Designing an antibody Fv against a bacterial putative pterin-4-alpha-carbinolamine dehydratase

Target sequence: MKPTKLNLQEIDLRMLELNTATDQSWQLQGDKLTATYKFSDFPQAFAFMTAVAIHAEKINHHPDWSNAYNKVSFSLSTHEIGGISNLDFVLAEEIRKLAEVFSCN

Starting Fv, with VH and VL each numbered sequentially: VH: DVQLVESGGGLVQPGGSRKLSCSASGFTDSIPQMHWVRQAPEKGLEWVAYIMELTGRAYYADTVKGRFTISRDDPKNTLFLQMTSLRSEDTAMYYCVRHPPSPNDRFQAFWGQGTTLTVSS VL: DIVMTQATSSVPVTPGESVSISCRSSKSLEKSNGHSYLYWFLQRPGQSPQLLIYRVSKRASGVPDRFSGSGSGTAFTLTISRLEAEDVGVYYCMQRDLVTLTFGAGTKLELK

The predicted pose of the binder on its target:
């Protein structure tokens, strides 16, 4: 899948669509698309991360992320184009779908 | 701790102008995605306008296009509705409304208390 | 343009009973992602509207579990089990089409 760099207007609209679909609020911080997901416990958070990792490998687009106990924080961008791409939103949408499968608070 | 407070209503003659304000507090960053919604006396709710968070692109109901302008002042955490060419059918309680809640934001969807605009001769 | 219809304008109720409120849309609200952006609000007398349900069936924070939403496509229902006196007011359904909102005309619950 080929990344396409998005301008601010496209990011604004894509963020609105994403944030309408999810219980989590995604934000633009600098040149990164960010969100934090909170789960009932560490096993749920880690199982969620495992599922995300499998999908990220499938689309060959991997998140910059961290985990602290029951929280998983994402910082998405596409370094090869120097910004936010369509792939960042494809991954964010899959993150949203997967979070609904696990006990996300 | 999120609060939305509308102001600037009152009595205005047909054809007149008025600017409504919505003060937002309790947010940790810029004003979130906000709408203006109005309710005519003894009537239901009507969406009026929306402003995009990053670009400030504005969207309007057909009933107000060309007459109303939504804007914001981020340093003051304030949303505005500039109204011109006012008509009697614009008489309503005007609310500013935050989008429905998100899990990252523990606040429920917030409606302000409203400000009343009366357009009458 | 999507039209939201609440066919019943008023329903007399008694505390303790279960009540259902219907809402219909002129077009399917189901988006390609499988979600329908259908919301329910309660406006109590003299107050601003309060969110009860988002995305058809999810309760907003702090909303009692006696409130439940259901439906798909063009037909949606809010159900209140074990109704309490404080549940009286006007119930609105709303759909969100990205940047625009469309409300139903409202259904008033009032004590018999």
């Amino acid at each position: 899948m080929k990344p396409t760099k998005l301008n601010l207007q496209e990011i604004d609209l894509r963020m609105l669509e994403l944030n309408t679909a999810t219980d989590q609020s995604w934000q633009l911080q600098g040149d990164k698309l960010t969100a934090t997901y909170k789960f009932s416990d560490f096993p749920q958070a880690f199982a969620f991360m495992t599922a995300v990792a499998i999908h990220a490998e499938k689309i060959n687009h991997h998140p910059d992320w961290s985990n602290a106990y029951n929280k998983v924080s994402f910082s998405l961008s596409t370094h090869e184009i120097g910004g936010i791409s369509n792939l960042d939103f494809v991954l964010a949408e899959e993150i949203r779908k997967l979070a609904e499968v696990f006990s996300c608070n | 701790d999120v609060q939305l407070v509308e102001s600037g209503g009152g009595l205005v003659q047909p054809g007149g102008s008025r600017k409504l304000s919505c003060s937002a507090s309790g947010f940790t960053d810029s004003i979130p995605q906000m709408h203006w919604v109005r309710q005519a006396p003894e009537k239901g709710l009507e969406w009026v306008a929306y402003i995009m968070e990053l670009t400030g692109r504005a969207y309007y109901a057909d009933t107000v296009k060309g007459r109303f302008t939504i804007s914001r002042d981020d340093p003051k955490n304030t949303l505005f509705l500039q109204m011109t060419s006012l008509r009697s059918e614009d008489t309503a309680m005007y609310y500013c409304v935050r989008h429905p809640p998100s899990p990252n934001d523990r606040f429920q969807a917030f409606w302000g208390q409203g400000t009343t605009l009366t357009v009458s001769s | 343009d999507i039209v939201m219809t609440q066919a019943t304008s008023s329903v007399p109720v008694t505390p303790g009973e279960s009540v259902s409120i219907s809402c219909r849309s002129s077009k399917s609200l189901e988006k390609s992602n499988g979600h329908s952006y259908l919301y329910w609000f309660l406006q109590r007398p003299g107050q601003s509207p309060q969110l009860l349900i988002y995305r058809v069936s999810k309760r907003a924070s702090g909303v009692p579990d006696r409130f439940s939403g259901s439906g798909s496509g063009t037909a949606f229902t809010l159900t209140i089990s074990r109704l309490e006196a404080e549940d009286v007011g006007v119930y609105y359904c709303m759909q969100r089409d990205l940047v625009t909102l469309t409300f139903g005309a409202g259904t008033k619950l009032e004590l018999k």

Every structure and outcome here is a computed prediction, not a laboratory measurement.

1. Is predicted binding worse or better with VH L54V, VH N104Y and VL Y54I? Result: Much worse, so the starting design remains the parent. VH L54 in CDR-H2 nestles against target L8, D12, M15 and L28, and its backbone hydrogen-bonds to D12. The other two positions only graze the target. Valine may be too short for this largely nonpolar patch, but the mutant cannot be placed reliably, and no single replacement can be blamed.

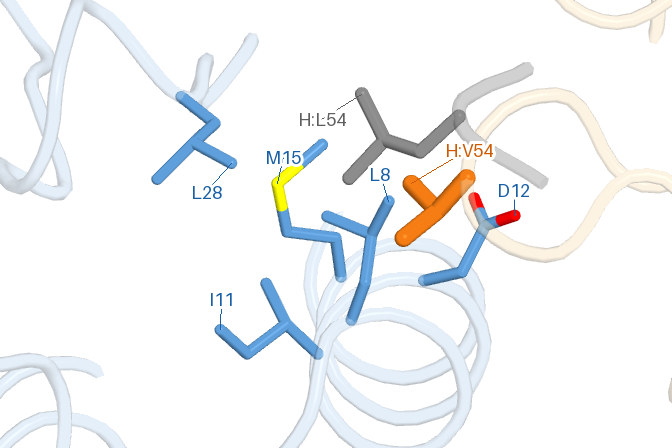
VH L54V beside target L8, I11, D12, M15 and L28, with the old side chain gray, the new one orange and the target blue. Dashes in these pictures mark polar contacts in a single prediction; the discussion ignores those that don't recur across predictions.

2. For the mutant with VH L54K and VH N104D, which way does predicted binding move? Result: Sharply downward, and the parent stays. No dependable binding mode emerges. Lysine would bring a charge into the nonpolar patch, while aspartate in CDR-H3 would add another near target Q24 and its acidic neighbor D23.

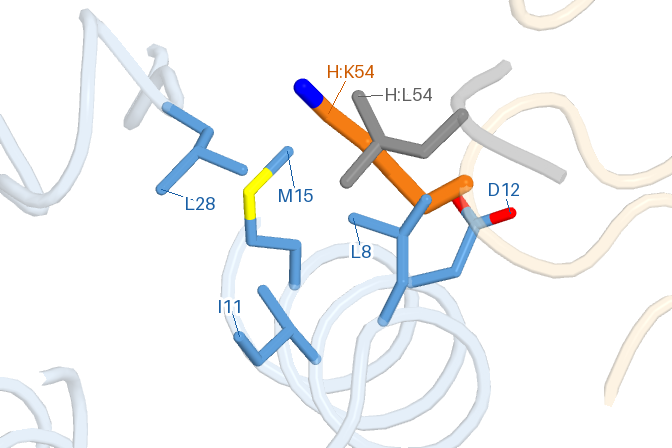
VH L54K with target L8, I11, D12, M15 and L28.

3. How do VH L54D and VL Y54R look for modelled binding? Result: Very poor, and neither is kept. The Fv's position becomes uncertain. Aspartate would give up leucine's hydrophobic surface and could repel target D12. The framework arginine might suit nearby target D23, but it does not rescue the pair.

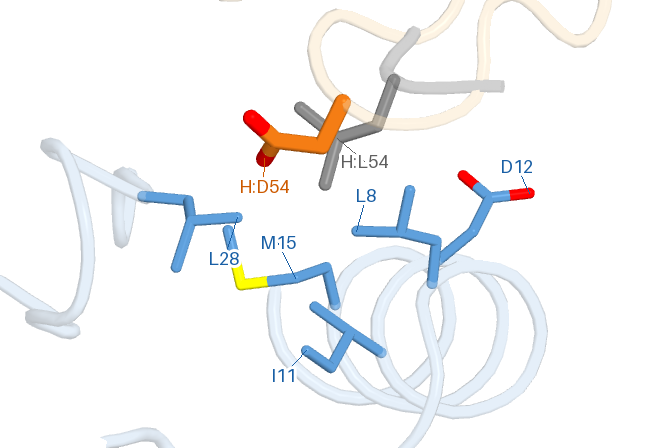
VH L54D with target L8, I11, D12, M15 and L28.

4. Is binding expected to be worse or better with VH P103Y and VL R96S? Result: Far worse, so the parent stands. VH P103 rests against target D23 and Q24, and VL R96 in CDR-L3 against target T20. The mutant has no trustworthy placement. Losing proline may loosen CDR-H3, and serine may fall short of the target helix.

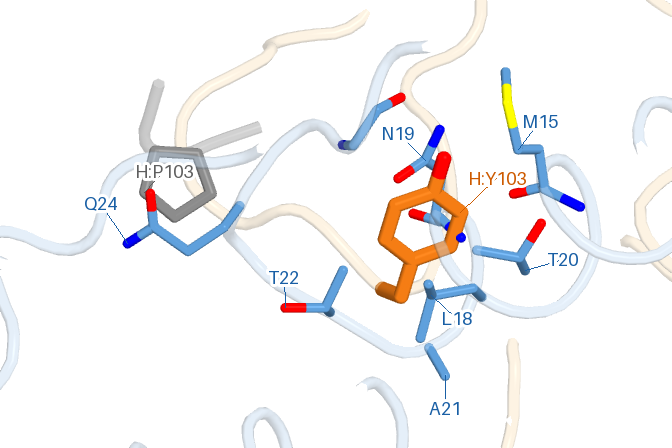
VH P103Y with nearby target residues, including N19, T20, Q24 and W26.

5. In which direction do VH L54F and VL R96K take computed binding? Result: Steeply downward, and both are dropped. Each keeps its chemical class, yet no convincing complex forms. The rigid phenyl ring may fit poorly between target L8, M15 and L28, or lysine may not reproduce arginine's contact with target T20.

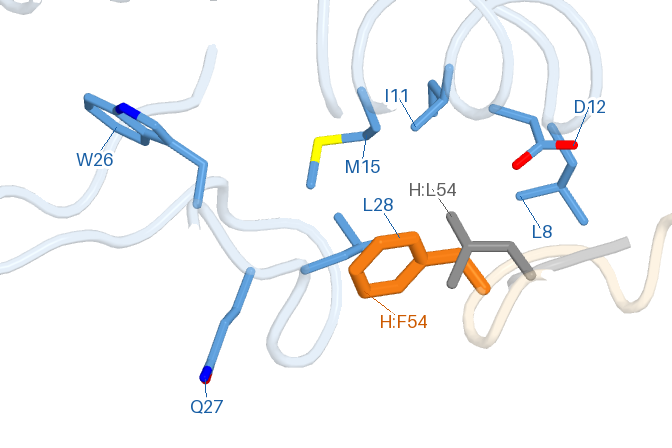
VH L54F with target L8, I11, D12, M15, W26, Q27 and L28.

6. What is the binding forecast for VH L54S, VH H99L and VH N104A? Result: Very poor, leaving the parent in place. In the parent, VH H99 has no consistent target contact and VH N104 only brushes target Q24. Lost leucine packing at VH 54 is therefore a plausible cause, although the mutant's geometry is too uncertain to confirm it.

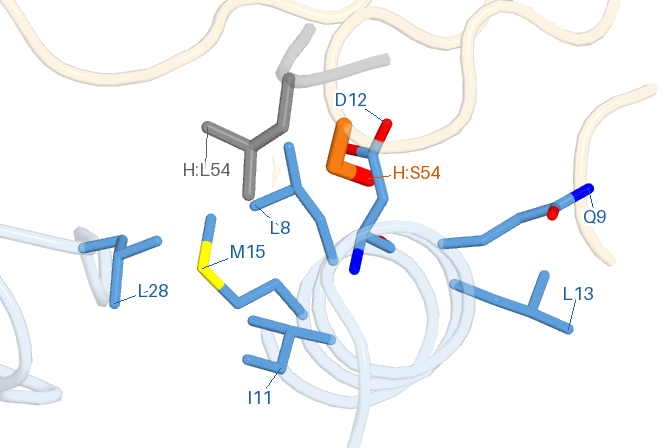
VH L54S with target L8, Q9, I11, D12, L13, M15 and L28.

7. Do VH N104W, VL Y54M and VL K58N make predicted binding worse or better? Result: Much worse, and none is retained. The Fv finds no settled position. Neutral asparagine cannot preserve the salt bridge from VL K58 in CDR-L2 to target D23, methionine alters a light contact with that same aspartate, and tryptophan may crowd target Q24.

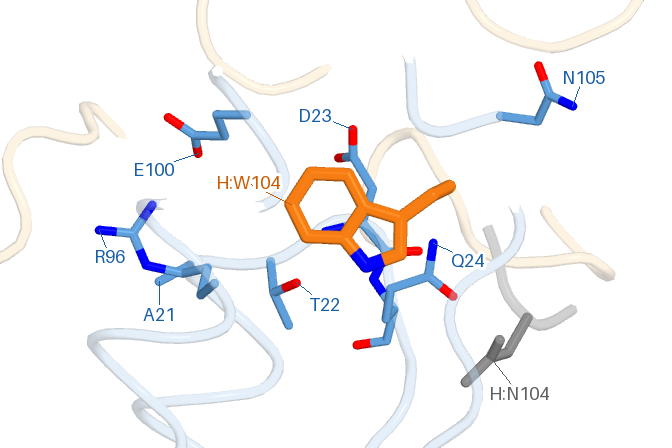
VH N104W with target A21, T22, D23, Q24, R96, E100 and N105.

8. With VH P103L, VL Y39N and VL L98P, where does modelled binding go? Result: Far downward, so the parent is unchanged. VL L98 lies along target L13, L16 and E17. Proline could shrink that contact and bend CDR-L3, just as CDR-H3 loses its own proline. VL Y39 has no lasting target contact, and the mutant offers no reliable interface to compare.

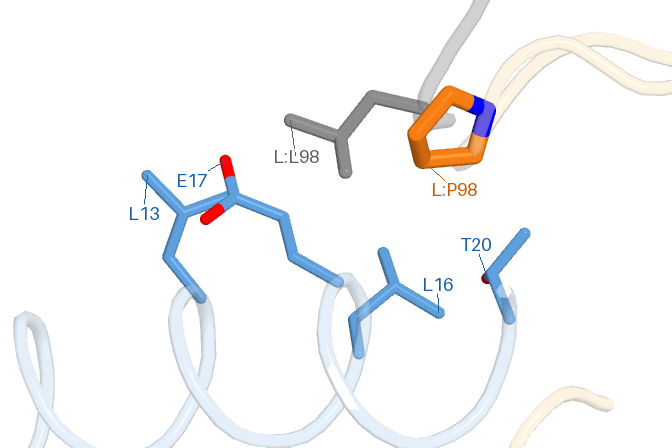
VL L98P with target L13, L16, E17 and T20.

9. How do VH P103S and VL Y37S look for predicted binding? Result: Very poor, and both are discarded. VL Y37 in CDR-L1 covers target T20 and A21, while VH P103 meets target D23 and Q24. Small serines probably leave this stretch underpacked, though the resulting complex is too ill-defined to show it.

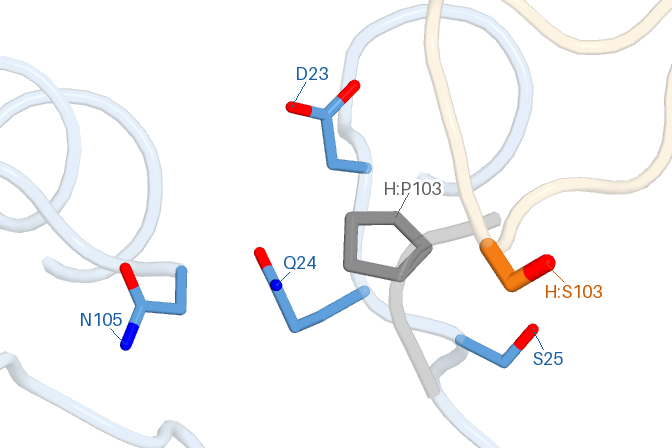
VH P103S with target D23, Q24, S25 and N105.

10. Is computed binding worse or better with VH M52A, VH G56Y and VL Y54S? Result: Far worse, and the parent carries on. VH M52 spans target D12, L13 and L16, a reach alanine lacks. Tyrosine in place of glycine may strain CDR-H2, and serine removes a ring near target D23. Without a credible arrangement for the mutant, these remain inferences.

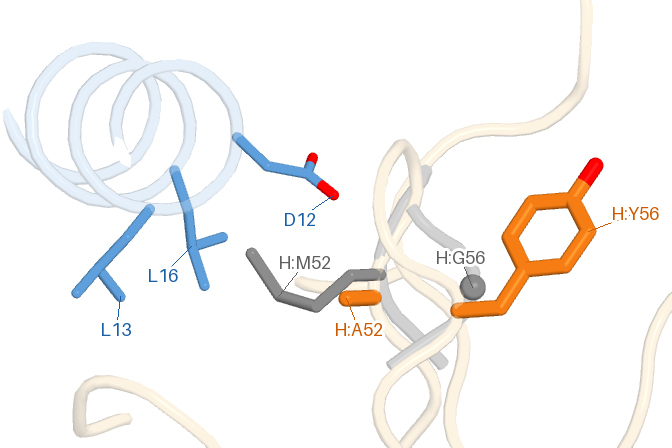
VH M52A and VH G56Y with target D12, L13 and L16.

11. Which way is binding expected to shift with VH Q33H, VL Y54R and VL L98D? Result: Strongly downward, so all are set aside. The first two positions touch the target only lightly in the parent. Aspartate at VL 98 would face target L13, L16 and acidic E17, an unwelcoming setting that may explain why no clear binding mode survives.

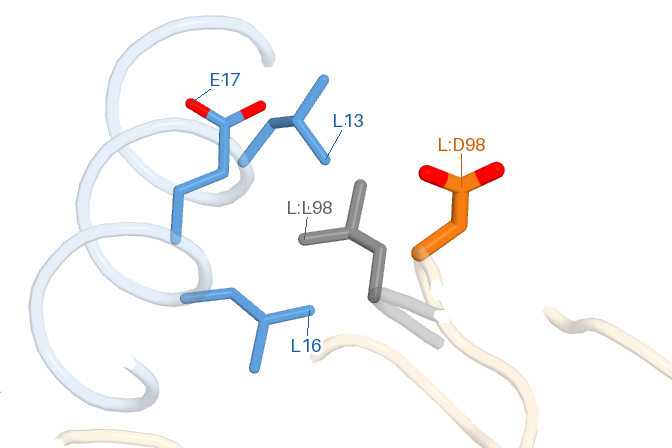
VL L98D with target L13, L16 and E17.

12. How do VH D105G and VL N33L look for modelled binding? Result: Promising: it improves, and this mutant becomes the parent. VL N33 only skims target A21, E93 and R96, whereas leucine leans on E93, presumably along its carbon stem. VH 105 makes no regular contact before or after, though glycine removes a charge and may let CDR-H3 relax. Elsewhere, VH P101 gains target N19, VH P103 leaves target D23, and VL H35 loses its hydrogen bond to target E100. This mixed exchange does not clearly explain the gain.

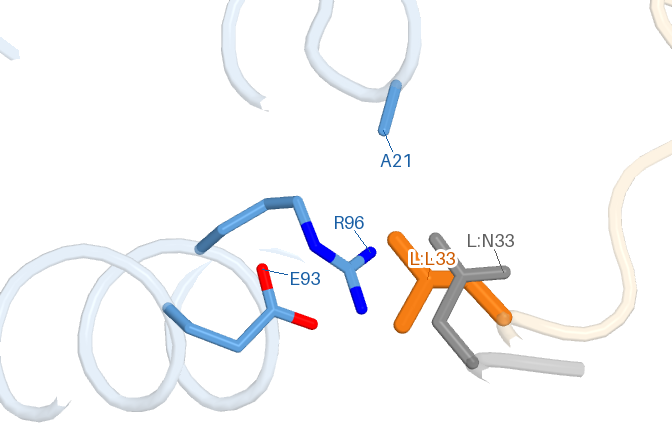
VL N33L with target A21, E93 and R96.

13. Is predicted binding worse or better with VL Y37M and VL R96N? Result: Worse, so mutant 12 remains the parent. Methionine holds target T20 but loses A21, and asparagine gives up arginine's faint contacts with target L16 and T20. The Fv shifts: VH F107 gains target A21 and T22, but VH L54 leaves target L8 and I11, and VL Y54 loses a hydrogen bond to target D23. Those distant losses may matter more than the local ones.

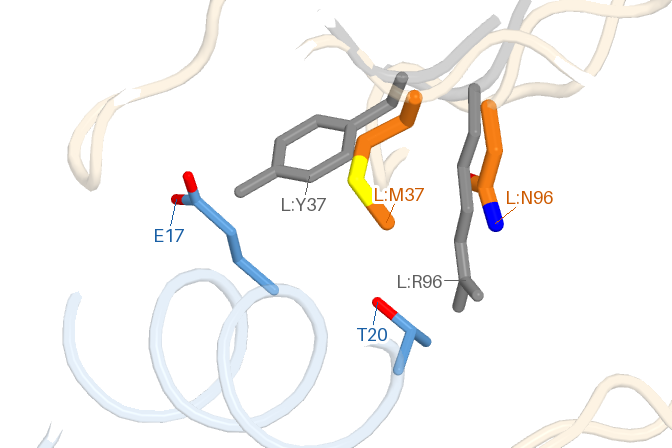
VL Y37M and VL R96N with target E17 and T20.

14. For VH I31Y, VH E53N and VL Y37L, what is the direction of computed binding? Result: Upward, making this the new parent. Where isoleucine has no stable contact, VH Y31 in CDR-H1 hydrogen-bonds to target D12 and lies against M15 and L28. A ring with a polar tip seems well suited to that mixed surface. VH N53 only grazes target D12 but removes a negative charge near it, and VL L37 keeps target T20 while releasing A21. VH S30 and VH Q33 gain hydrogen bonds to target Q27 and Q24, respectively, as some packing against target L16 and D12 is lost. The credit belongs to the combination.

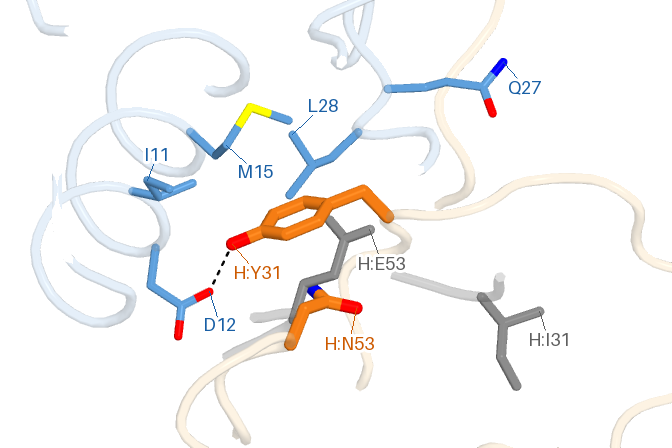
VH I31Y and VH E53N with target I11, D12, M15, Q27 and L28.

15. What is the binding forecast for VH Y31D and VH F107A? Result: Very poor, and mutant 14 stays the parent. Aspartate loses tyrosine's hold on target D12, M15 and L28, merely brushing Q24. Alanine gives up phenylalanine's packing against target D23 and Q24 and just skims A21 and T22. The Fv moves, and a new salt bridge from VH R57 to target D12 apparently cannot make up for both rings.

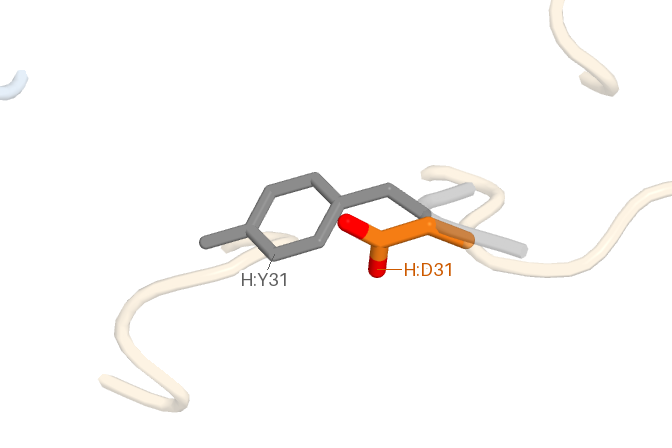
Close-up of VH Y31D.

16. Is modelled binding worse or better with VH L54I and VL R96Q? Result: Worse, and neither is adopted. Leucine reaches target L8, I11, D12 and L28. In the shifted complex, isoleucine retains only L28 and lacks the backbone hydrogen bond to D12. Glutamine picks up target L16, but VH Q33 parts from target Q24. Side-chain shape at VH 54 thus appears to matter alongside hydrophobicity, although either replacement could drive the shift.

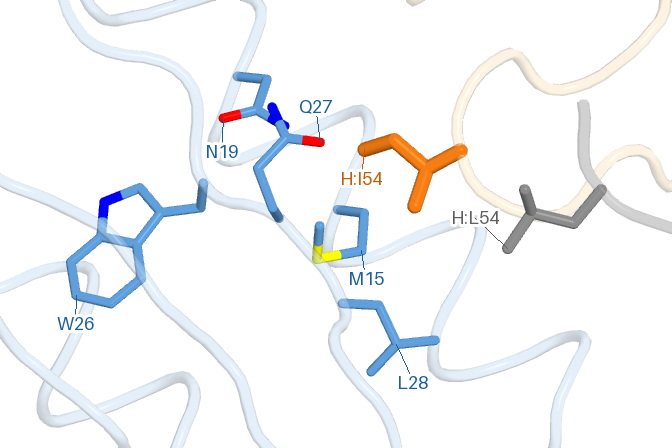
VH L54I with target M15, N19, W26, Q27 and L28.

17. Which way do VH P101S and VH G105P move predicted binding? Result: Sharply downward, and the parent stands. Serine trades proline's packing against target W26 and Q27 for a backbone hydrogen bond to target S25. The new proline touches S25 but loses glycine's backbone hydrogen bond to it. CDR-H1 also loses hydrogen bonds to target Q24 and Q27, suggesting that relocating the stiff point of CDR-H3 disturbs the neighboring loop.

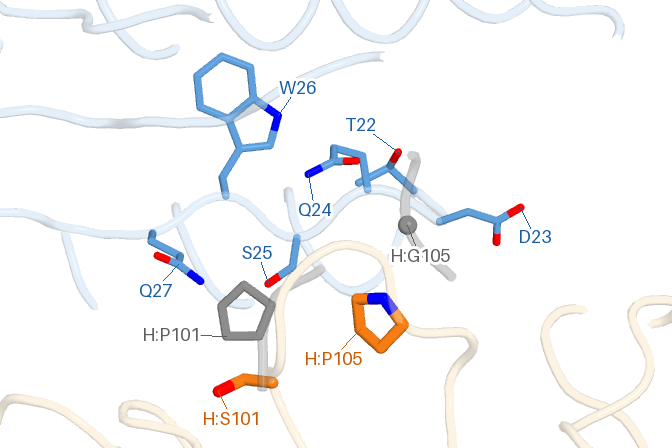
VH P101S and VH G105P with target T22, D23, Q24, S25, W26 and Q27.

The best design is mutant 14, carrying VH I31Y, VH E53N, VH D105G, VL N33L and VL Y37L. It is predicted to bind far better than the start, with a confidently modelled interface.

Final sequence: VH: DVQLVESGGGLVQPGGSRKLSCSASGFTDSYPQMHWVRQAPEKGLEWVAYIMNLTGRAYYADTVKGRFTISRDDPKNTLFLQMTSLRSEDTAMYYCVRHPPSPNGRFQAFWGQGTTLTVSS VL: DIVMTQATSSVPVTPGESVSISCRSSKSLEKSLGHSLLYWFLQRPGQSPQLLIYRVSKRASGVPDRFSGSGSGTAFTLTISRLEAEDVGVYYCMQRDLVTLTFGAGTKLELK

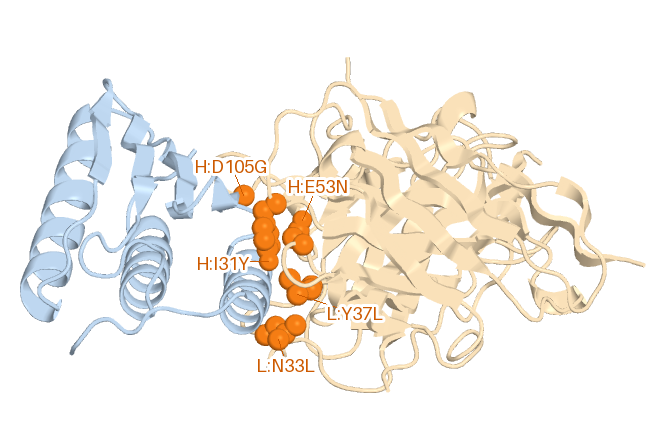
The final complex, with the target pale blue, the binder pale orange and side chains that differ from the start as orange spheres.

The predictions favor close nonpolar packing over target L8, I11, M15, L16 and L28, with hydrogen bonds to D12. Tyrosine at VH 31, methionine at VH 52, leucine at VH 54 and threonine at VH 55 supply these. Further along the helix, leucines at VL 33, 37 and 98 gather around target T20, while target D23 meets positively charged VL R55 and the rings of VL Y54 and VH F107.

They also favor a CDR-H3 that follows the target's loop and strands. VH P101 lies against target W26 and Q27, and the backbones of VH S102, VH N104 and VH G105 hydrogen-bond to target Q24, T36 and S25, respectively. Polar VH S30 and VH Q33 add hydrogen bonds nearby.

The predictions disfavor replacing VH L54, putting aspartate at VH 31 or VL 98, trimming large contact residues to serine or alanine, and moving proline from VH 101 to VH 105. Because every mutant combines replacements, each of these preferences is an inference.